# Exploring substitutions in a minibinder against UPF0122 protein DW006_06540

The target was UPF0122 protein DW006_06540, from Eubacteriales.

Target sequence: MKDIFKSSLLYDFYGELLTNHQKEIYEDFILNDLSLGEIAEERGISRQGVHDLVKRCDKTLNGYEEKLHLLERFSKTKEDVEKICQLADSGDKNNIHEIKTIAQEILDNY

Starting binder sequence: SRIIRMERKILLTIYNAERSRDEEEMEILLLLADRMIRRLMEDPDVSPEVRRFLRRLQAFVDEARRELRRRR

Backbone model:
């Protein structure tokens, strides 16, 4: 179950496209780890209202990712950079070609 | 720091907008950049130097959004 980590990254990329009300509620849930009940009590709305808003925010954030793929591109670039660092840290001079290949792939995807 | 990370996100968003595959994606990315800039401009911890930089970015984004609307 890694939905909260993915949701946090999606929010980091796309959260400014949400309304202020949506951002406040979603941050309480995803970033501050408040329960739906705690949010409902603090904000003075029903628990079902909080649940529905969070679900709508999830759908909206995922919809932007399906169109723009910013998280996917970030994740791929991060993986490629980590692999470059790993190959460099090994001290094996034979890795130079693979390092250059991965670096070119990063450049080609931009 | 928080402000530096936000500046980097704004710059990356603008970069992605200029490289976007179609005008709808560019429009969404420019809107995202606009919202990030406005959010950071409201932050009391932003220095005058950063605020001037953000105003320049806002002008660039505003012009890009106007140009995109004319082409549609």
């Amino acid at each position: 179950m890694k939905d909260i980590f993915k949701s946090s990254l999606l929010y980091d990329f796309y959260g400014e496209l949400l309304t202020n009300h949506q951002k406040e509620i979603y941050e309480d849930f995803i970033l501050n780890d408040l329960s739906l009940g705690e949010i409902a009590e603090e904000r003075g709305i029903s628990r079902q209202g909080v649940h529905d808003l969070v679900k709508r925010c999830d759908k909206t954030l995922n919809g932007y990712e399906e169109k723009l793929h910013l998280l996917e591109r970030f994740s791929k670039t991060k993986e490629d950079v980590e692999k470059i660092c790993q190959l460099a840290d090994s001290g094996d001079k034979n890795n130079i070609h693979e390092i250059k290949t991965i670096a070119q792939e990063i450049l080609d995807n931009y | 720091s928080r402000i530096i990370r936000m500046e980097r996100k704004i710059l990356l968003t603008i970069y992605n907008a200029e490289r976007s595959r179609d005008e709808e994606e560019m429009e969404i990315l420019l809107l995202l950049a606009d919202r990030m800039i406005r959010r950071l401009m409201e932050d009391p911890d932003v220095s005058p130097e950063v605020r001037r930089f953000l105003r320049r970015l806002q002008a660039f984004v505003d012009e890009a959004r106007r140009e995109l609307r004319r082409r549609r």

All structures and binding effects described here were predicted computationally, and none was measured experimentally.

## L12I

L12I left predicted affinity about the same, so the starting design remained the reference, the best design so far. In the binder's first helix, Leu12 only grazed target Tyr110, and isoleucine made no consistent contact. Rebranching a side chain of the same size apparently offered little.

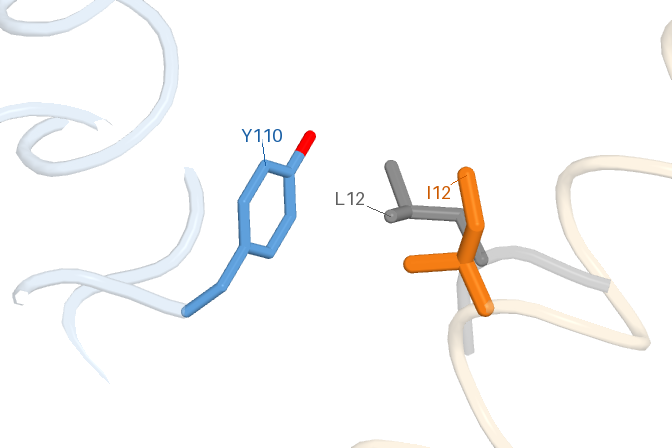
L12I is shown with target Tyr110, with the old side chain in gray, the new one in orange and target residues in blue. Throughout, dashed lines are the polar contacts of just the one model drawn; a bond that most other predictions lack is treated as absent in the text.

## E24Q/L32I

E24Q/L32I was predicted to weaken binding and was discarded. In the binder's second helix, Glu24 had formed a salt bridge with target Lys67, while Leu32 rested against target Leu17. The variant could not be placed reliably, leaving the lost charge and the altered hydrophobic shape as possible causes.

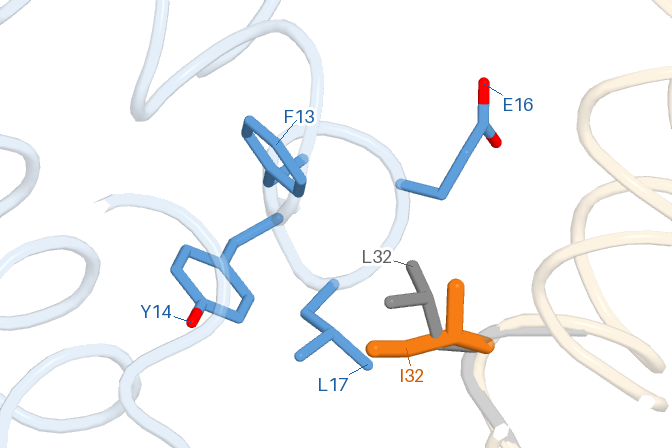
L32I is shown with target Phe13, Tyr14, Glu16 and Leu17.

## R19P/R39N

Predicted affinity decreased with R19P/R39N, and the reference stood. Binder Arg19 had hydrogen-bonded to the backbone of target Tyr110, and binder Arg39 had paired with target Glu16. The new binding geometry was uncertain, but proline may have distorted the first helix, and asparagine lacked the charge for a salt bridge.

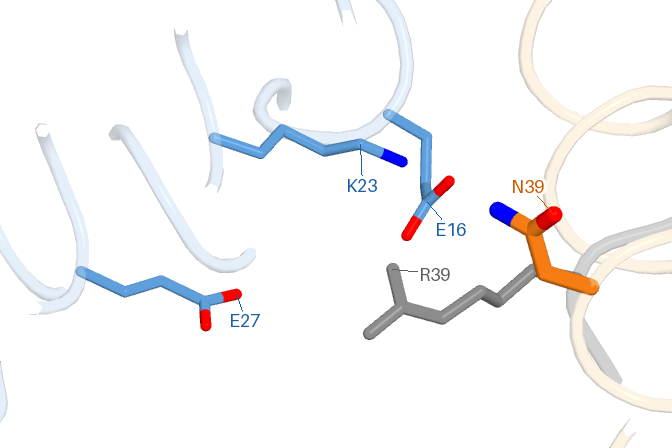
R39N, overlaid on the reference pose, appears with target Glu16, Lys23 and Glu27.

## L31W/L32M

L31W/L32M was expected to hurt binding and was not kept. Both binder leucines had touched target Leu17. Bulky tryptophan or flexible methionine might have fitted this hydrophobic patch less well, although no dependable structure supported either explanation.

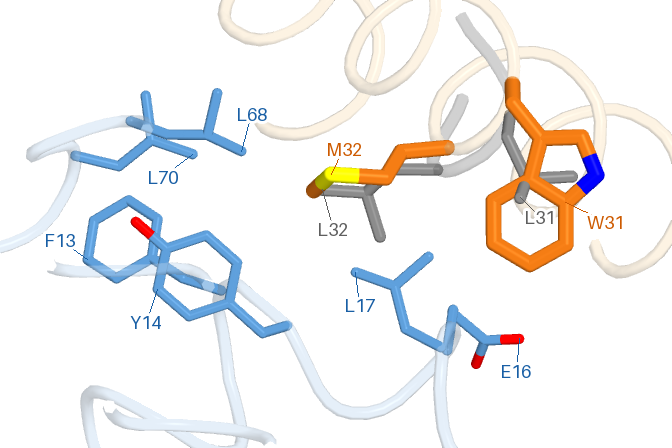
L31W/L32M is shown with target Phe13, Tyr14, Glu16, Leu17, Leu68 and Leu70.

## E25R

E25R made little difference to predicted binding and was not adopted. Like binder Glu25, arginine lay against target Leu68, and it added a hydrogen bond to that residue's backbone. It also brought positive charge near target Arg73, which may have offset the gain.

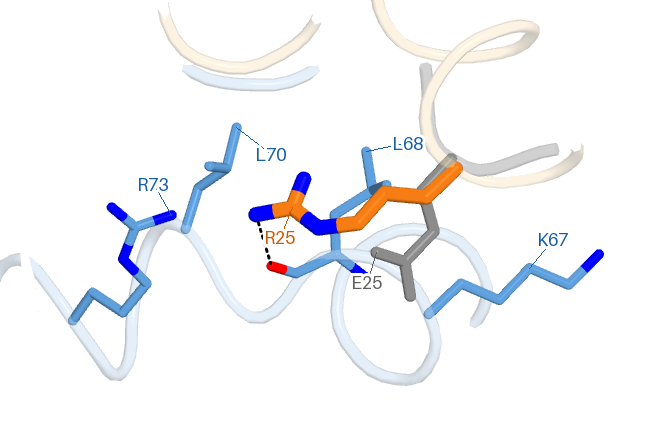
E25R appears with target Lys67, Leu68, Leu70 and Arg73.

## L32F/R39E

The L32F/R39E design was predicted to bind more weakly and was set aside. Its placement was unresolved. Phenylalanine may have crowded the site beside target Leu17, while glutamate could have turned an attraction to target Glu16 into repulsion.

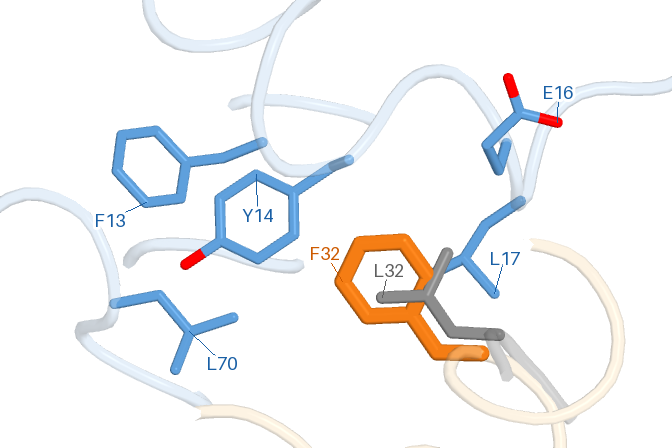
L32F is shown with target Phe13, Tyr14, Glu16, Leu17 and Leu70.

## L31V

Predicted affinity was essentially unchanged by L31V, so the reference kept its leucine. Valine shortened a side chain that had touched target Leu17. This hinted at tolerance at binder position 31, though the variant lacked a trustworthy pose to show whether the contact survived.

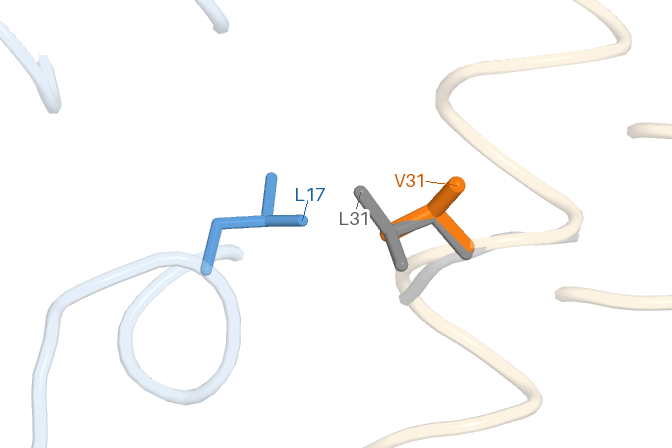
L31V appears with target Leu17.

## E24R/I28A

E24R/I28A was predicted to weaken binding and was dropped. Binder Ile28 had nestled against target Tyr64, Lys67 and Leu68, a surface that alanine probably could not cover. Arginine also reversed the charge that had paired with target Lys67. No reliable complex emerged, and the two effects could not be separated.

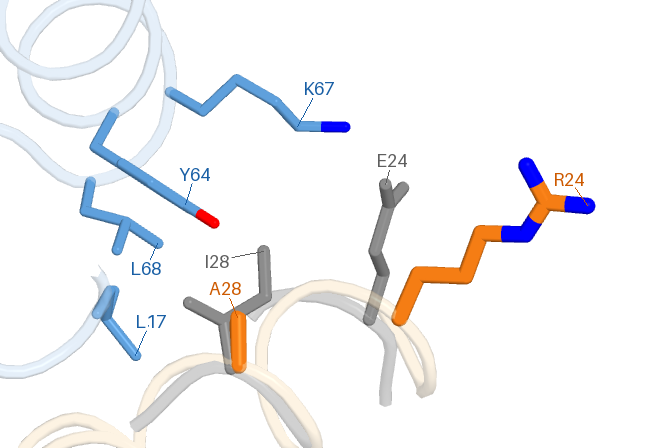
E24R/I28A is shown with target Leu17, Tyr64, Lys67 and Leu68.

## R35E

R35E decreased predicted affinity and was rejected. Binder Arg35, in the second helix, had lain against target Glu16 and hydrogen-bonded to its backbone. The variant's contacts were uncertain, but a glutamate side chain could not donate that bond and may have been repelled by its acidic neighbour.

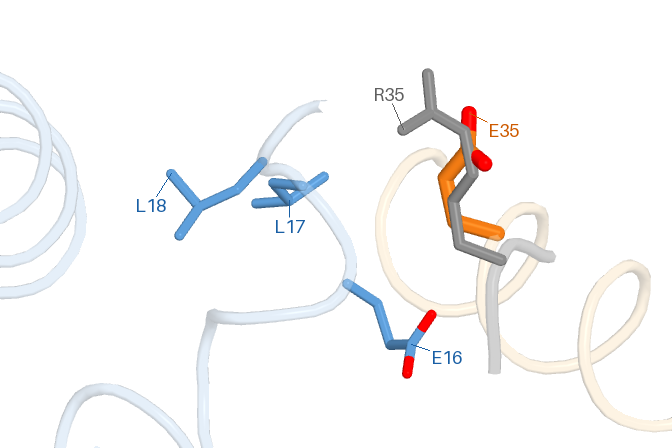
R35E appears with target Glu16, Leu17 and Leu18.

## R19K/L31H

R19K/L31H was predicted to bind about as well as the reference, which stayed in place. Lysine preserved the charge of binder Arg19, which had contacted target Tyr110, while histidine put a polar ring where leucine had met target Leu17. Without a well-defined pose, the apparent tolerance went unexplained.

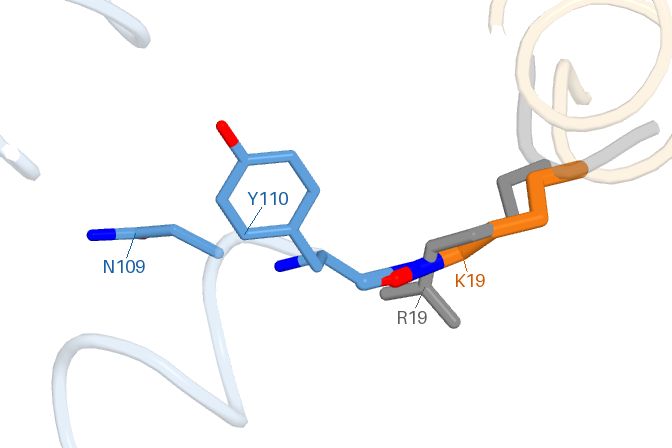
R19K is shown with target Asn109 and Tyr110.

## L29V/R39I

L29V/R39I was expected to hurt binding and was not retained. Binder Leu29 had reached target Leu68, perhaps too far for valine, and isoleucine could not replace the salt bridge from binder Arg39 to target Glu16. Both new residues also tend to suit helices less well. These remained possibilities, since the modelled complex was unreliable.

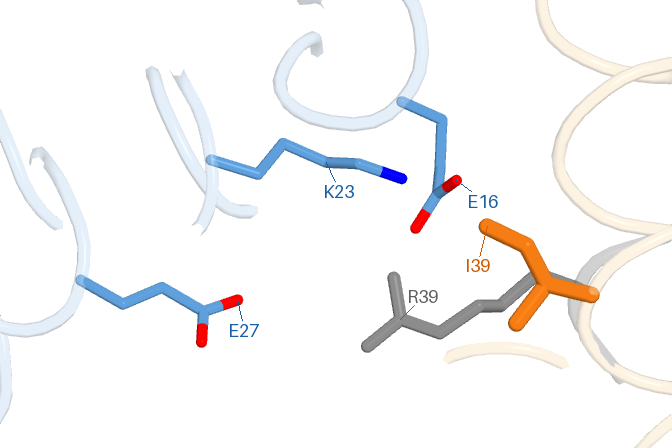
R39I, overlaid on the reference pose, appears with target Glu16, Lys23 and Glu27.

## Y15I/R19H

Y15I/R19H left predicted affinity roughly level and was not carried forward. Both new side chains still touched target Tyr110, and histidine maintained the hydrogen bond to its backbone. Elsewhere, the first helix gained packing against target Arg73 and Phe74 but lost a hydrogen bond to target Asp12. Binder positions 15 and 19 thus seemed to accept alternatives that preserved their contacts.

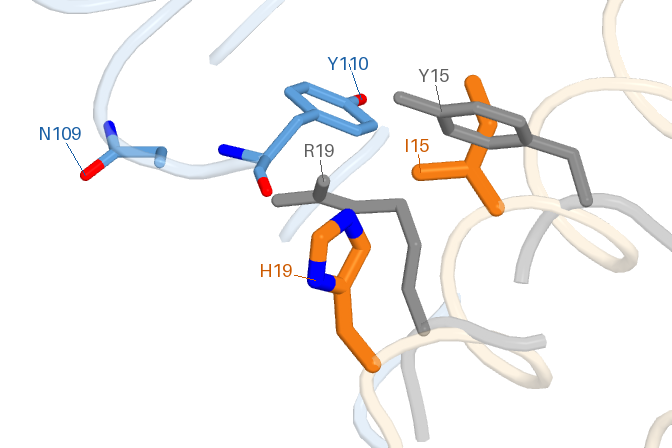
Y15I/R19H is shown with target Asn109 and Tyr110.

## R5W/L12F

R5W/L12F was predicted to strengthen binding, and this design became the reference. In the first helix, binder Arg5 had made no persistent contact, whereas tryptophan packed against target Phe13 and Phe74 and hydrogen-bonded to target Asp12. Where binder Leu12 had merely brushed target Tyr110, phenylalanine engaged target Leu70, Arg73, Phe74 and Tyr110. Binder Lys9 also gained contact with target Phe13.

The aromatic rings plausibly covered hydrophobic surface that the starting binder had left open, which would also explain why isoleucine at position 12 had offered nothing. Because the substitutions came together, neither could be credited individually.

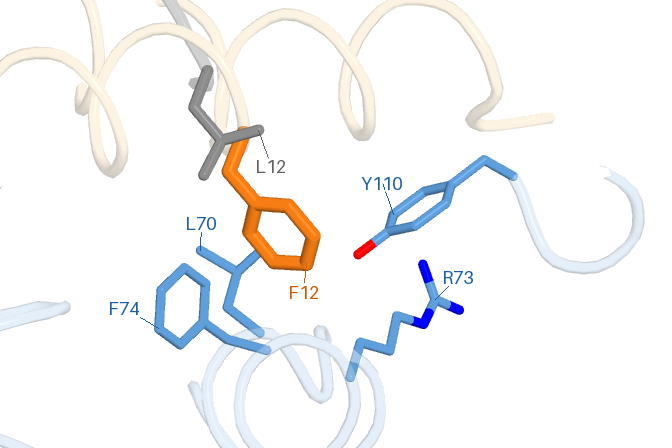
L12F appears with target Leu70, Arg73, Phe74 and Tyr110.

## F12G/R39K

Against the new reference, F12G/R39K decreased predicted affinity and was discarded. Glycine gave up the ring's contacts, and binder Trp5 lost its hydrogen bond to target Asp12 and its packing against target Phe74. Binder Lys39 retained the salt bridge to target Glu16. The contacts suggested a cost from lost aromatic packing, though the lysine's contribution was not isolated.

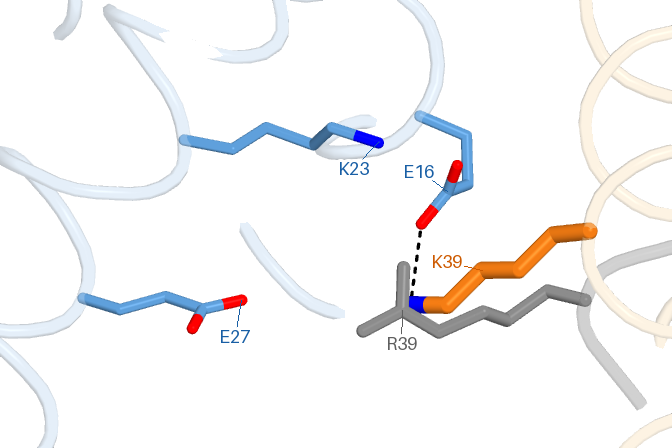
R39K is shown with target Glu16, Lys23 and Glu27.

## Y15E/L32K

The Y15E/L32K design was predicted to bind far more weakly and was rejected. In the reference, binder Tyr15 packed against target Tyr110 and hydrogen-bonded to its backbone, while binder Leu32 met target Tyr14 and Leu17. The variant had no credible pose. Putting charges at both packing sites was probably costly, because charged groups resist leaving water for nonpolar surroundings.

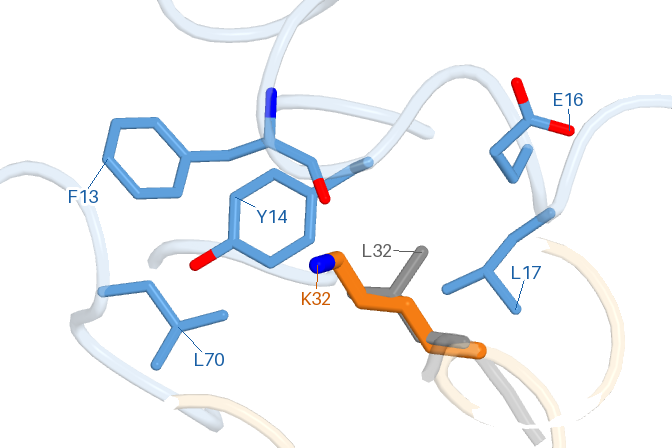
L32K appears with target Phe13, Tyr14, Glu16, Leu17 and Leu70.

## R35Q

R35Q was predicted to weaken binding, so arginine stayed. Glutamine still touched target Glu16 but lost the hydrogen bond to its backbone. Since neutral and acidic replacements both fell short, repulsion alone seemed an insufficient explanation. Arginine's reach, hydrogen bonding or positive charge probably mattered.

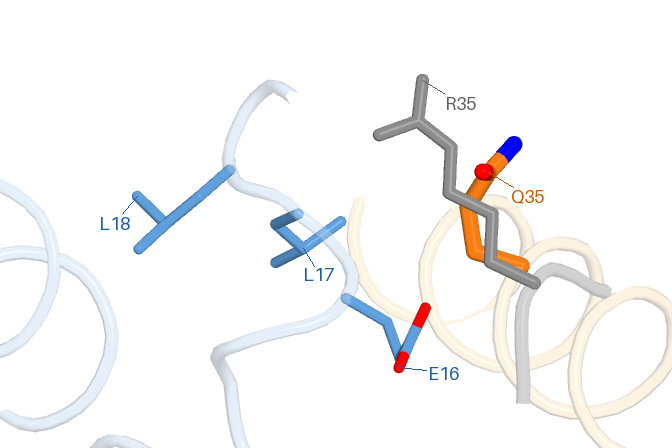
R35Q is shown with target Glu16, Leu17 and Leu18.

## E25K/M36S

Predicted affinity increased with E25K/M36S, and both substitutions joined R5W/L12F in the reference. Binder Lys25 lay against target Lys67 and Leu68, just as glutamate had in the preceding reference. Binder Ser36 only skimmed target Glu16, against which methionine had packed. These contacts did not explain the gain, and neither substitution was tested alone.

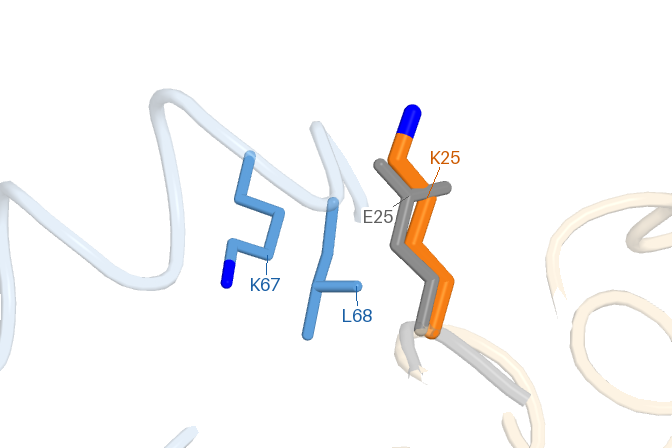
E25K appears with target Lys67 and Leu68.

## K9I

The K9I design was predicted to bind more tightly and became the reference. Binder Lys9 had formed a salt bridge with target Asp12 and a hydrogen bond to its backbone. Isoleucine gave up both and packed against target Asp12 and Phe13.

Nearby, binder Arg2 took over the salt bridge to target Asp12, binder Met6 gained contact with the same residue, and binder Trp5 reached target Leu9. A nonpolar side chain may have let the first helix settle better, while a neighbour supplied the charge pairing.

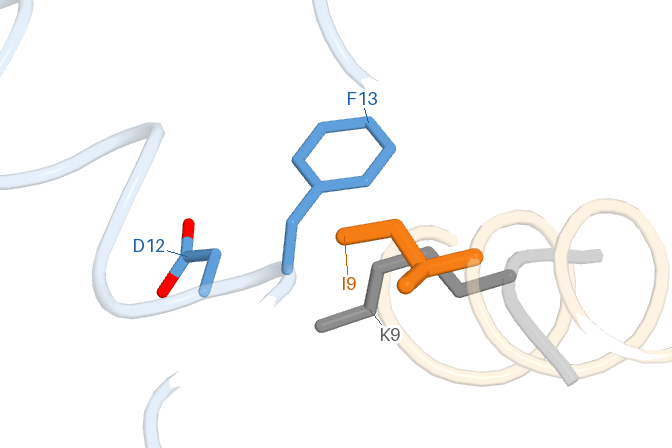
K9I is shown with target Asp12 and Phe13.

## R5W/K9I/L12F/E25K/M36S

The best design overall carried R5W/K9I/L12F/E25K/M36S and was predicted to bind far more tightly than the starting binder, with a confidently modelled interface.

Final binder sequence: SRIIWMERIILFTIYNAERSRDEEKMEILLLLADRSIRRLMEDPDVSPEVRRFLRRLQAFVDEARRELRRRR

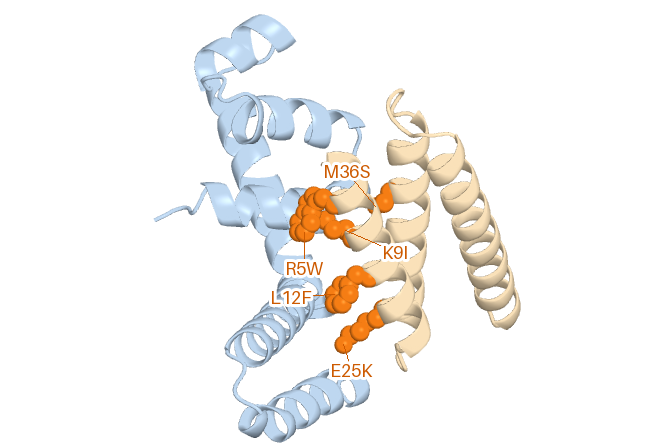
The whole final complex is shown with the target in pale blue, the binder in pale orange and the side chains that differ from the start as orange spheres.

## What the predictions favored

On the binder's first helix, the predictions favored aromatic side chains at positions 5 and 12, introduced as a pair, with nonpolar isoleucine at 9. Together these covered target Leu9, Phe13, Leu70, Phe74 and Tyr110. Polar contacts flanked them, from binder Arg2 to target Asp12 and from binder Asn16 to target Arg73, although neither binder position was varied. Binder positions 15 and 19 tolerated some alternatives beside target Tyr110.

On the second helix, the favored arrangement kept hydrophobic Ile28, Leu29 and Leu32 against the target surface around Leu17, Tyr64 and Leu68, while position 31 appeared more permissive. It also kept binder Glu24 opposite target Lys67, and binder Arg35 and Arg39 beside target Glu16. Among these retained residues, only the preference for Arg35 rested on single substitutions. Binder Lys25 and Ser36 were favored jointly, for reasons that remained unclear.

The predictions argued against replacing binder Arg35 with glutamate or glutamine. With the caution due to paired substitutions, they also disfavored glycine at binder position 12, proline at 19, smaller side chains at 28 or 29, replacing Leu32, and removing or reversing the charges at 24 and 39. The combination most clearly to avoid put charged residues at both packing positions 15 and 32.